Side-chain changes in a minibinder against a bacterial nucleic acid-binding protein

The target was a nucleic acid-binding protein from the Bacteroidota/Chlorobiota group.

Target sequence: MTDANIWIDLHNADLLDAAFELDHTTWHTPNIIVRDEVLTVDRDLLVDLGLDVRTLSGDELNQILTLNGRYPQPSPKDLSVLVVADADNGIVVSGDGPLRAAAEAEEMTVHGVLWILDRLVEEPIITENRAVTALNAMLQQGARLPDEPVENRLDDWRSS

Starting binder sequence: MPRRRRSREEKEERVRRKLRFGVEIFEELLEQYREGKISEEQFRRVLEALGRFLERVLEIMKQ

The predicted pose of the binder on its target:
């Protein structure tokens, strides 16, 4: 289960197609998120690639209201990610601090874009050289990633 | 009485944030109803939950 920033980062790194080639991975997003997120990455393109747009049920809307009582900072769009991930026994993929914190408090598995890069290299879908190029492109376009994990990956991928 | 004013302003902002949250849920509920993606029964259940949510906002205002 992903927020919109993950798709923007992948698009900027020219890895959008590659992400949908990952084995044993289905990408889901709540419909409330993609209704307004068409400025950079087209929803129809994502759906054509294999994105499952998940319609929130009435019970899931009620759960979002309940979660706001415990996590008042995240938006309804952010909390919808948690509700769908919990319902589907999925993982949360997000770089947003408040959403990641809420997901961890609910004992969900949380990952960021670096995890996606790791998987793309390990399966393999992309070369290590391509991963270096992609990671540098993300950084040049303003992705806020922790310095040490980034440097470790760049070192590993360049030395191979 | 500056301290009492700041506590009141913090409460009002919390209330405003809660109301904004409720509006976003209602807008999604209405959109799903218009698109035929939610039954009248489910619509009513969410609307009742929104009512309870708004009662909690009233309780915050009373504090």
């Amino acid at each position: 289960m992903t927020d919109a920033n993950i798709w923007i980062d992948l698009h900027n790194a020219d890895l959008l197609d590659a992400a949908f080639e990952l084995d044993h991975t289905t990408w889901h997003t709540p419909n409330i998120i993609v209704r307004d997120e068409v400025l950079t990455v087209d929803r129809d393109l994502l759906v054509d690639l294999g994105l499952d747009v998940r319609t929130l049920s009435g019970d899931e809307l009620n759960q979002i209201l309940t979660l706001n009582g415990r996590y008042p900072q995240p938006s309804p769009k952010d909390l919808s990610v948690l509700v769908v991930a919990d319902a589907d026994n999925g993982i949360v993929v997000s770089g947003d601090g408040p959403l990641r914190a809420a997901a961890e408090a609910e004992e969900m598995t949380v990952h960021g874009v670096l995890w996606i890069l790791d998987r793309l290299v390990e399966e393999p879908i992309i070369t290590e050289n391509r991963a270096v190029t992609a990671l540098n492109a993300m950084l040049q376009q303003g992705a806020r990633l922790p310095d040490e994990p980034v440097e470790n990956r760049l070192d590993d991928w360049r030395s191979s | 009485m500056p301290r009492r004013r700041r506590s009141r302003e913090e409460k009002e902002e919390r209330v405003r944030r809660k109301l904004r949250f409720g509006v976003e849920i209602f807008e999604e509920l209405l959109e799903q109803y218009r698109e035929g993606k939610i039954s009248e029964e489910q619509f009513r259940r969410v609307l009742e939950a929104l009512g309870r949510f708004l009662e909690r906002v009233l309780e915050i205002m009373k504090q």

Every structure and binding outcome described here came from computation rather than experiment.

In step 1, the R6E variant showed about the same predicted binding as the starting design. This position, early in the binder's first helix, made no lasting contact with the target as either arginine or glutamate, which probably explained the tolerance of a charge reversal. The starting design remained the incumbent.

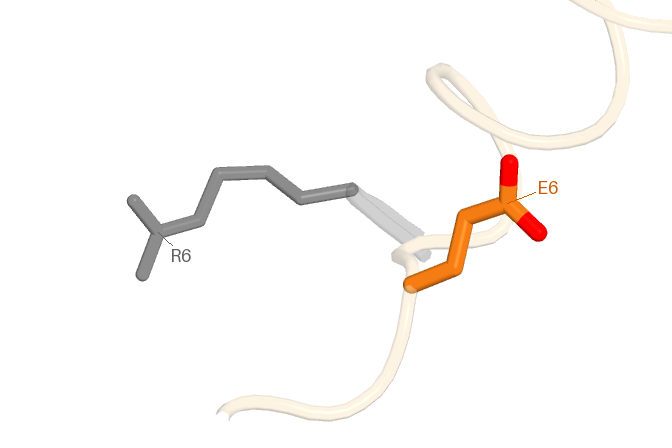
R6E, with the old binder overlaid on the new pose and no target residue near enough to draw; close-ups show old side chains in gray, new ones in orange and target residues in blue. Only one of the repeated predictions is pictured each time, with dashes for its possible hydrogen bonds; only those that persist from model to model count as bonds in the text.

Step 2, E24K/E28R, was a large predicted setback. In the first helix, E24 had rested against target P76. E28 had formed a hydrogen bond to target N31 and a salt bridge with R35, while contacting I32 and L61. The variant could not be placed reliably on the target. Repulsion from target R35 and K77 was a plausible cause, though neither change was tested alone, and both were dropped.

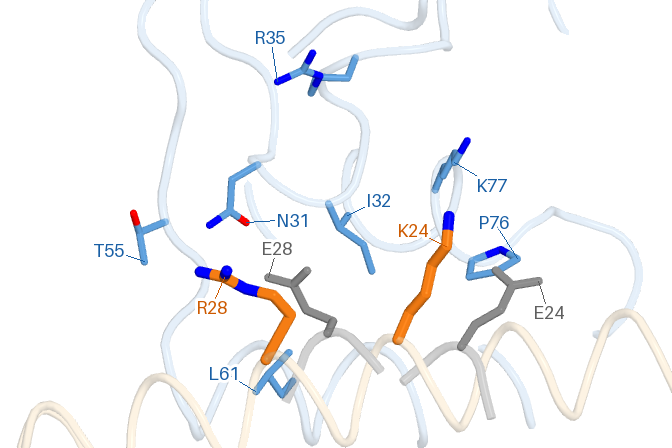
E24K/E28R with target N31, I32, R35, T55, L61, P76 and K77.

In step 3, F21I appeared to hurt predicted binding severely. From the first helix, F21 had covered a largely nonpolar target patch of I64, L65, N68, P76 and L79. Isoleucine left no dependable binding mode and was discarded. It is hydrophobic too, but shorter and branched near the backbone, so the patch probably needed the ring's reach and flat face.

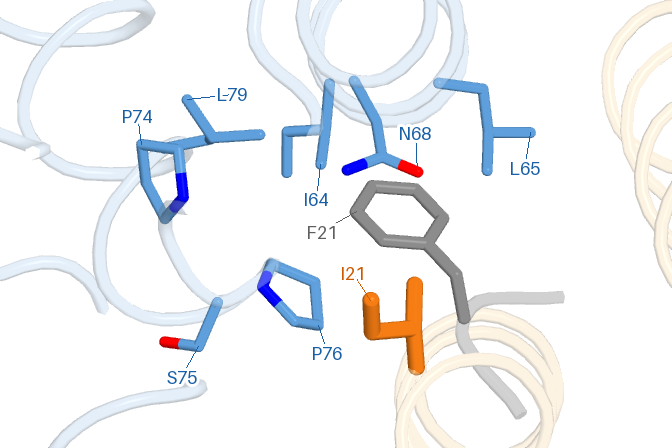
F21I with target I64, L65, N68, P74, S75, P76 and L79.

After R17E/E24F/I25V in step 4, the binder showed a predicted gain in affinity and became the incumbent. All three changes lay in the first helix. R17 had only grazed target P72 and Q73, whereas E17 lay against S75. Position 24 left target P76, and its new ring met N31, I32, R35 and L56. I25 had pressed on target I64 and L65, while the smaller V25 just brushed L61 and L65.

The surrounding contacts also shifted. Binder F21 reached target I32, binder F53 reached P76, and binder R56 replaced K18 as a hydrogen-bond partner of target N68. Binder E28 lost its contact with I32 and its salt bridge with R35. The added aromatic surface may have outweighed these losses, but no single change could be credited.

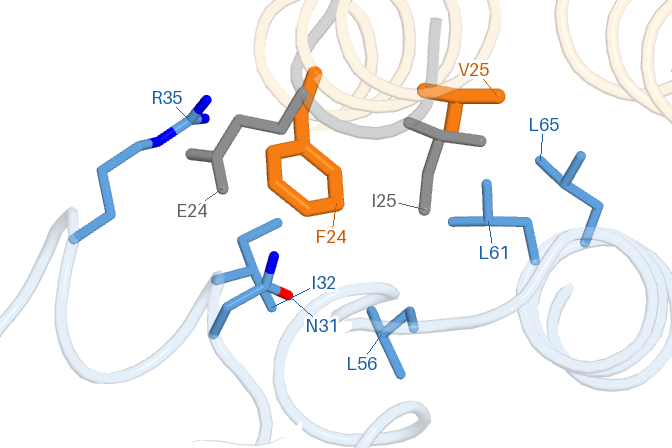
E24F/I25V, with the old binder overlaid on the new pose, beside target N31, I32, R35, L56, L61 and L65.

With V46S in step 5, the binder was predicted to hold the target far less firmly. V46, in the second helix, had sat against target G58, where the absence of a side chain lets a small nonpolar group approach closely. Serine, smaller and polar, probably filled this space poorly. Its pose was uncertain, and valine was retained.

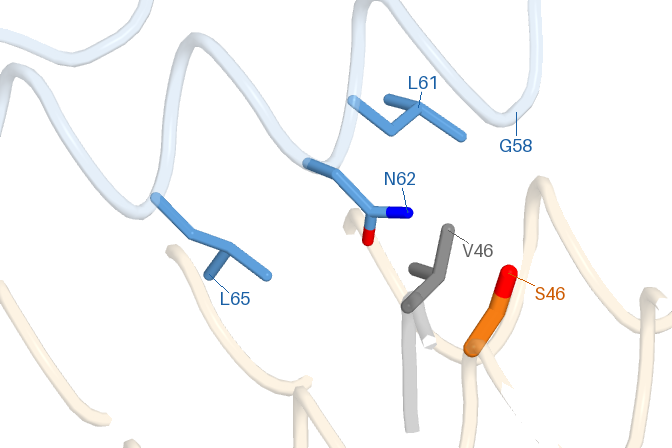
V46S with target G58, L61, N62 and L65.

In step 6, E17N/A49Y sharply decreased predicted affinity. Binder E17 had contacted target S75, and A49 in the second helix had fitted against target L65. No trustworthy complex emerged, and the pair was rejected. Tyrosine may have been too bulky for the space left by alanine, although the lost charge at position 17 could also have contributed.

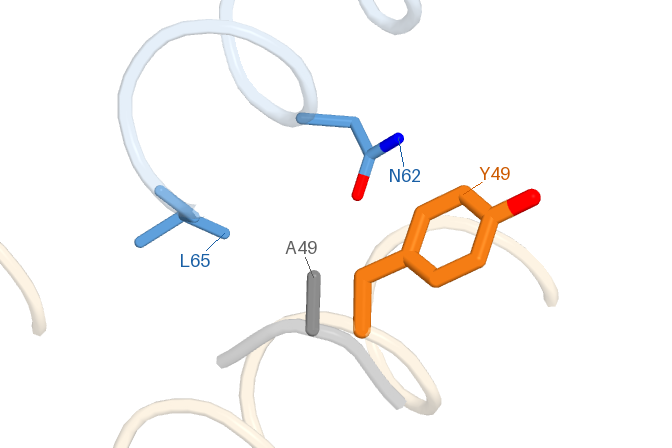
A49Y with target N62 and L65.

The F21E/E28W/F53Q variant of step 7 showed greatly reduced predicted binding. Binder F21 had contacted target I32, I64, L65 and P76, and F53 in the second helix had contacted L65, N68 and P76. Binder E28 had only skirted target N31, T55, L56 and L61. The variant had no well-defined pose and was set aside. Replacing both rings with polar groups probably stripped the cover from the nonpolar patch, but the tryptophan's effect could not be separated.

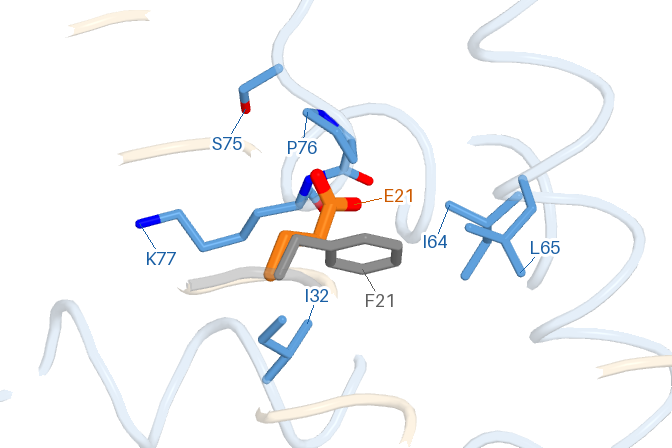
F21E, with the variant overlaid on the earlier design's pose, beside target I32, I64, L65, S75, P76 and K77.

Step 8, E17D/K18E/I38A, amounted to a major setback in the predictions. Binder E17 had met target S75, K18 had lightly touched N68 and P72, and I38, in the loop between the binder's helices, had leaned on target G58. Two changes shortened contacting side chains and the third reversed a charge. Any of them might have contributed to the loss of a reliable pose, and none was kept.

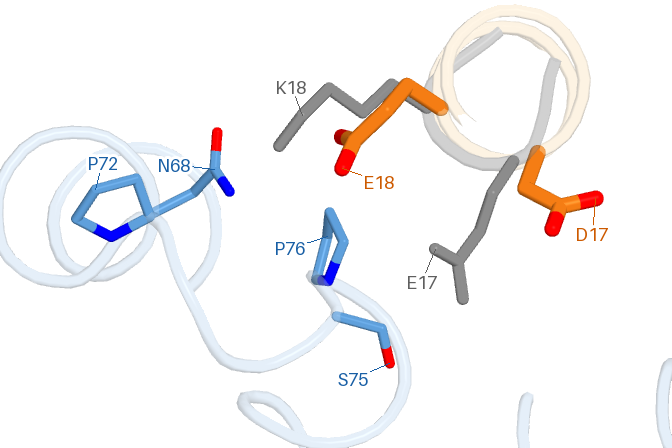
E17D/K18E with target N68, P72, S75 and P76.

In step 9, K18E alone seemed to hurt predicted binding. Lysine's slight contacts with target N68 and P72 gave way to glutamate lying against P76, and binder R14 gained a hydrogen bond to the P72 backbone. These new contacts did not explain the decline. One possibility was that the backbone carbonyls of this target loop preferred a positive neighbor to a carboxylate. The incumbent stood.

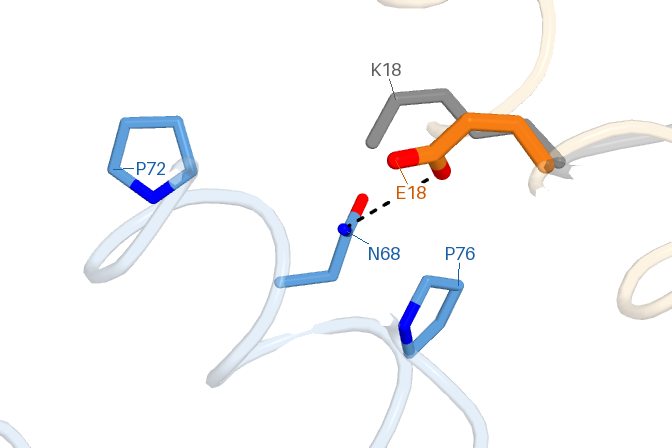
K18E with target N68, P72 and P76.

After E17Y/F24L/V46R in step 10, predicted affinity fell far below the incumbent's. The replaced binder residues had served three separate parts of the target: E17 at S75, F24 at N31, I32, R35 and L56, and V46 at G58. The variant's position could not be established, and it was dropped. Leucine may have covered too little surface, or arginine may have crowded the close approach to G58.

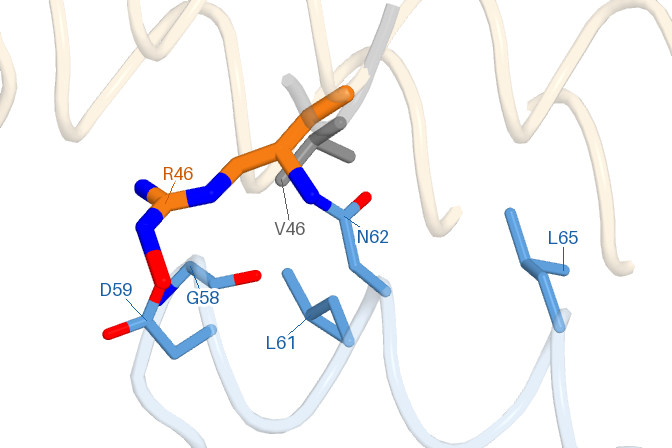
V46R with target G58, D59, L61, N62 and L65.

With E17Y/F53L in step 11, the modelled hold on the target was much weaker. Binder E17 had adjoined target S75, while F53 had spanned L65, N68 and P76. No credible pose remained, and the pair was discarded. Leucine may have been too small to bridge those residues, but E17Y had also been present in the previous step and could have been responsible.

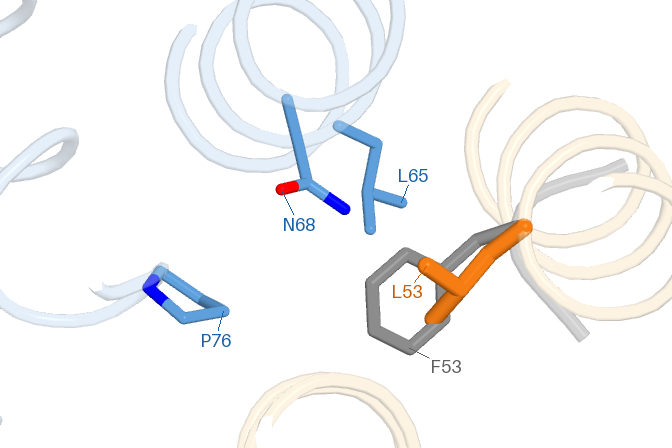
F53L with target L65, N68 and P76.

In step 12, E28L greatly decreased the binder's predicted affinity. Glutamate had made only glancing contacts with target N31, T55, L56 and L61, whereas leucine settled against L61. That apparently suitable nonpolar pairing did not account for the result. The negative charge may have mattered near target R35 even without a steady salt bridge, and E28 was retained.

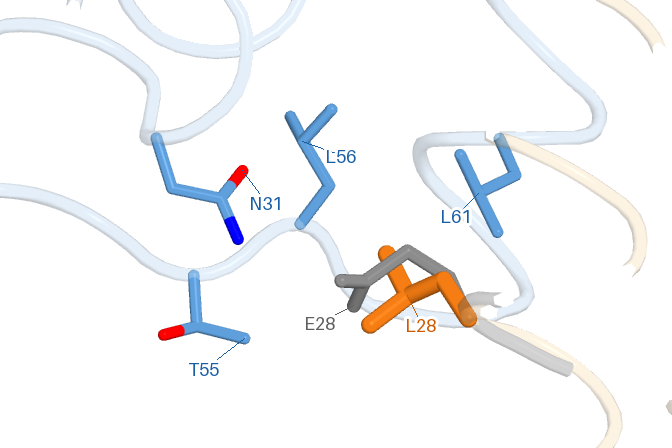
E28L with target N31, T55, L56 and L61.

The R56Y variant of step 13 showed reduced predicted binding. From the second helix, R56 had hydrogen-bonded to target N68 and the backbone of L65, and had rested on G69. Tyrosine merely brushed N68 and P72, probably because its rigid ring could not reproduce arginine's reach and multiple donors. Binder K18 regained its bond to N68, E28 regained its salt bridge with target R35, and F24 reached target L61, yet these did not compensate. The incumbent was unchanged.

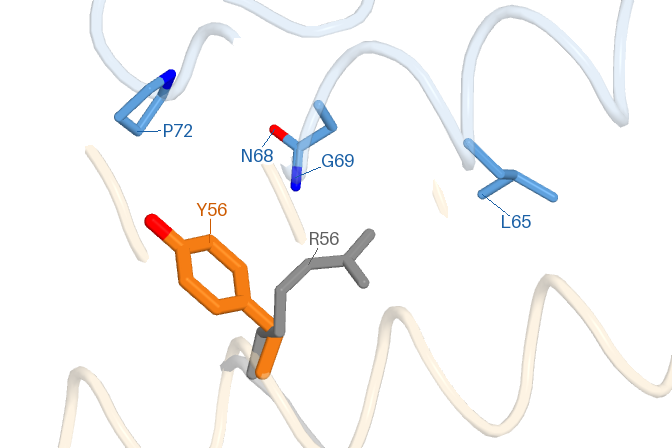
R56Y with target L65, N68, G69 and P72.

For step 14, F24I/E28L/V46Q, the prediction was a severe setback. The changes removed the binder's ring beside target N31, I32, R35 and L56, its lightly contacting glutamate near L61, and its valine at G58. The variant lacked a convincing pose and was rejected. Since E28L had been very damaging alone, little could be concluded about the other two changes.

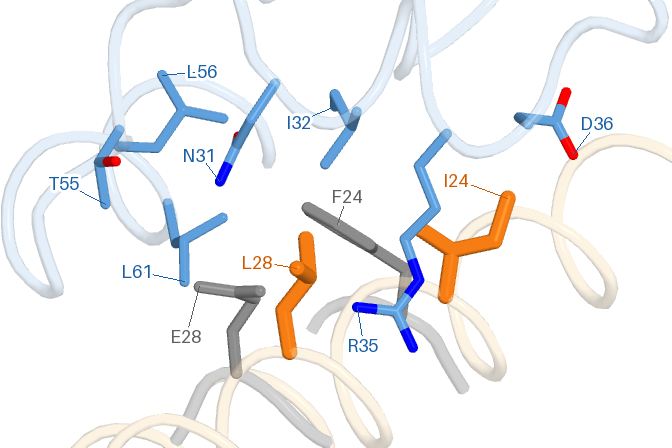
F24I/E28L with target N31, I32, R35, D36, T55, L56 and L61.

In step 15, Q42L appeared to help predicted binding. Q42, early in the second helix, had scarcely reached target D59, whereas leucine lay against both G58 and D59. It probably extended the nonpolar cover that binder I38 and V46 provided at the start of this target helix. The variant became the incumbent.

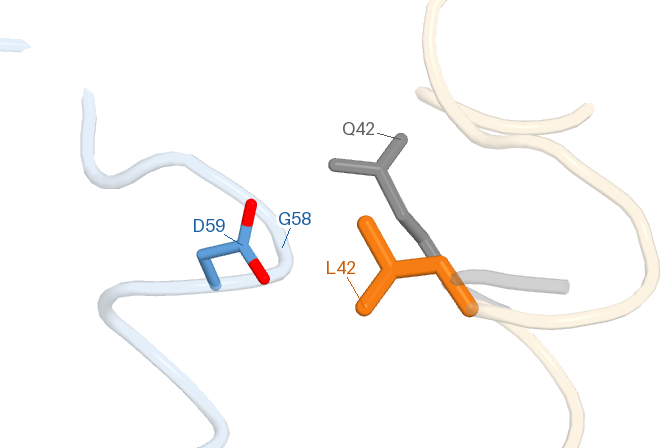
Q42L with target G58 and D59.

After K18R/A49S in step 16, the binder gained predicted affinity over the incumbent and replaced it. Binder K18 had by then been resting on target P76. Arginine kept that contact and added hydrogen bonds to the backbone of P72 and P74, which suited its branched set of donors. S49 kept alanine's contact with target L65 and added a hydrogen bond to N62 with little extra bulk.

Elsewhere, binder E17 gained a hydrogen bond to target S75, F21 reached K77 and R56 lay more closely against N68, while binder V46 left G58. Both changes added polar contacts, and their shares of the gain were not resolved.

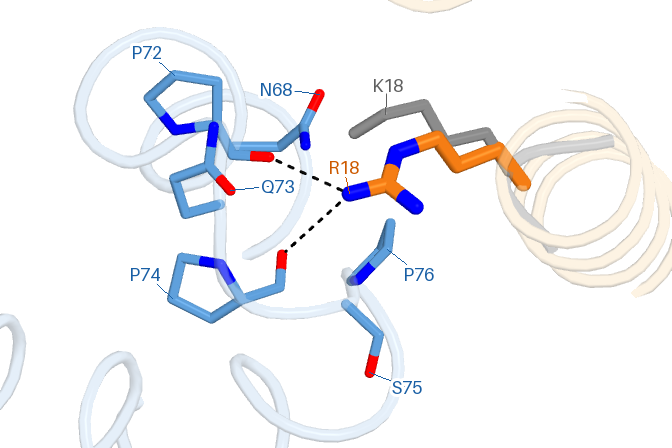
K18R with target N68, P72, Q73, P74, S75 and P76.

With E17S/R18K/F24L in step 17, the binder was expected to hold the target much less firmly. S17 lost contact with target S75, K18 kept P76 but lost both backbone hydrogen bonds, and L24 left the ring's site for target D36. Binder F21 lost target L65, binder E27 lost a salt bridge with R35, and binder Q32 lost a hydrogen bond to the G58 backbone. A new salt bridge from binder R20 to target D36 and contact between binder V25 and target L61 did not offset what looked like a broad loosening. The changes were dropped.

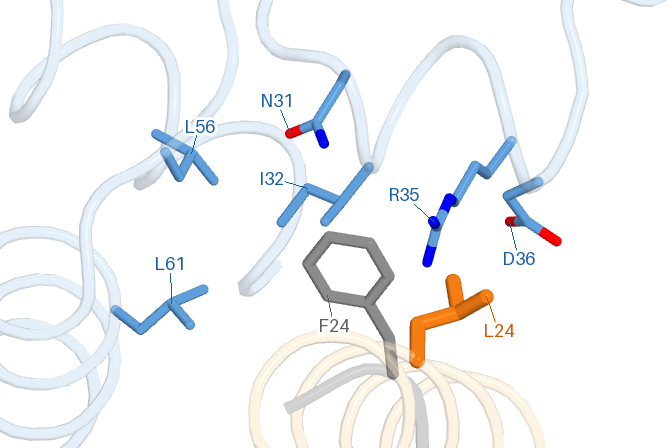
F24L with target N31, I32, R35, D36, L56 and L61.

In step 18, K11L did not appreciably alter predicted affinity. Neither side chain at this first-helix position engaged the target consistently, so the added hydrophobic surface presumably had no partner. The change was not adopted.

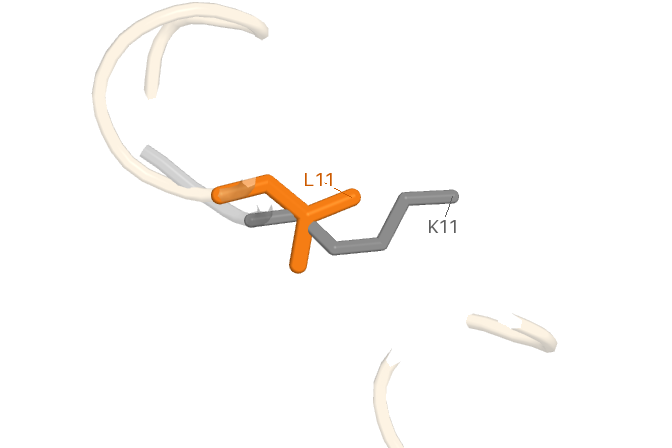
K11L, with no target residue near enough to draw.

The best design was therefore the one from step 16, carrying R17E/K18R/E24F/I25V/Q42L/A49S. Its predicted binding was far better than that of the starting design, and its interface was modelled with confidence.

Final binder sequence: MPRRRRSREEKEERVRERLRFGVFVFEELLEQYREGKISEELFRRVLESLGRFLERVLEIMKQ

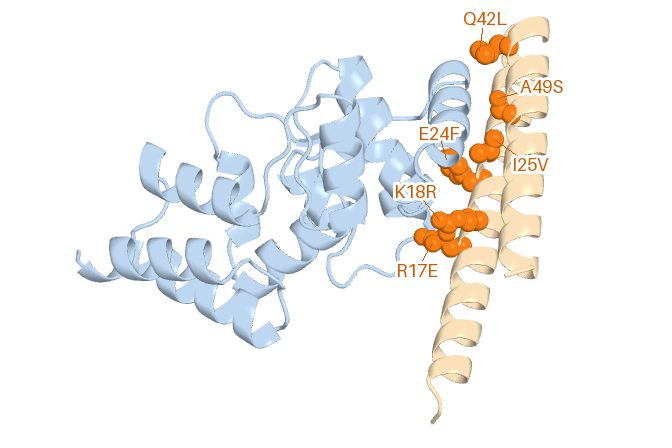
The final complex, with the target in pale blue, the binder in pale orange and the side chains that differ from the start as orange spheres.

Overall, the predictions favored an aromatic center: binder F21 and F53, supported by L50, over the target surface around L65 and P76, and binder F24 against target I32 and R35. The evidence was clearest for F21, since positions 24 and 53 were changed only in combinations. Near target G58, D59 and N62, they favored aliphatic side chains at binder positions 38, 42 and 46. Around the edge they favored hydrogen-bonding groups: binder E17 for target S75, R18 for the P72 and P74 backbone, Q32 for the L56 and G58 backbone, a small S49 for N62, and R56 for N68 and the L65 backbone. Acidic residues were favored near target R35, where binder E27 formed a salt bridge and E28 mattered despite its sparse contacts.

The single changes to avoid in the binder were isoleucine at 21, serine at 46, leucine at 28, glutamate at 18 and tyrosine at 56. Combinations that removed the aromatic rings or put bulky residues at 46 or 49 were also disfavored, while the changes at the noncontacting positions 6 and 11 offered no predicted benefit.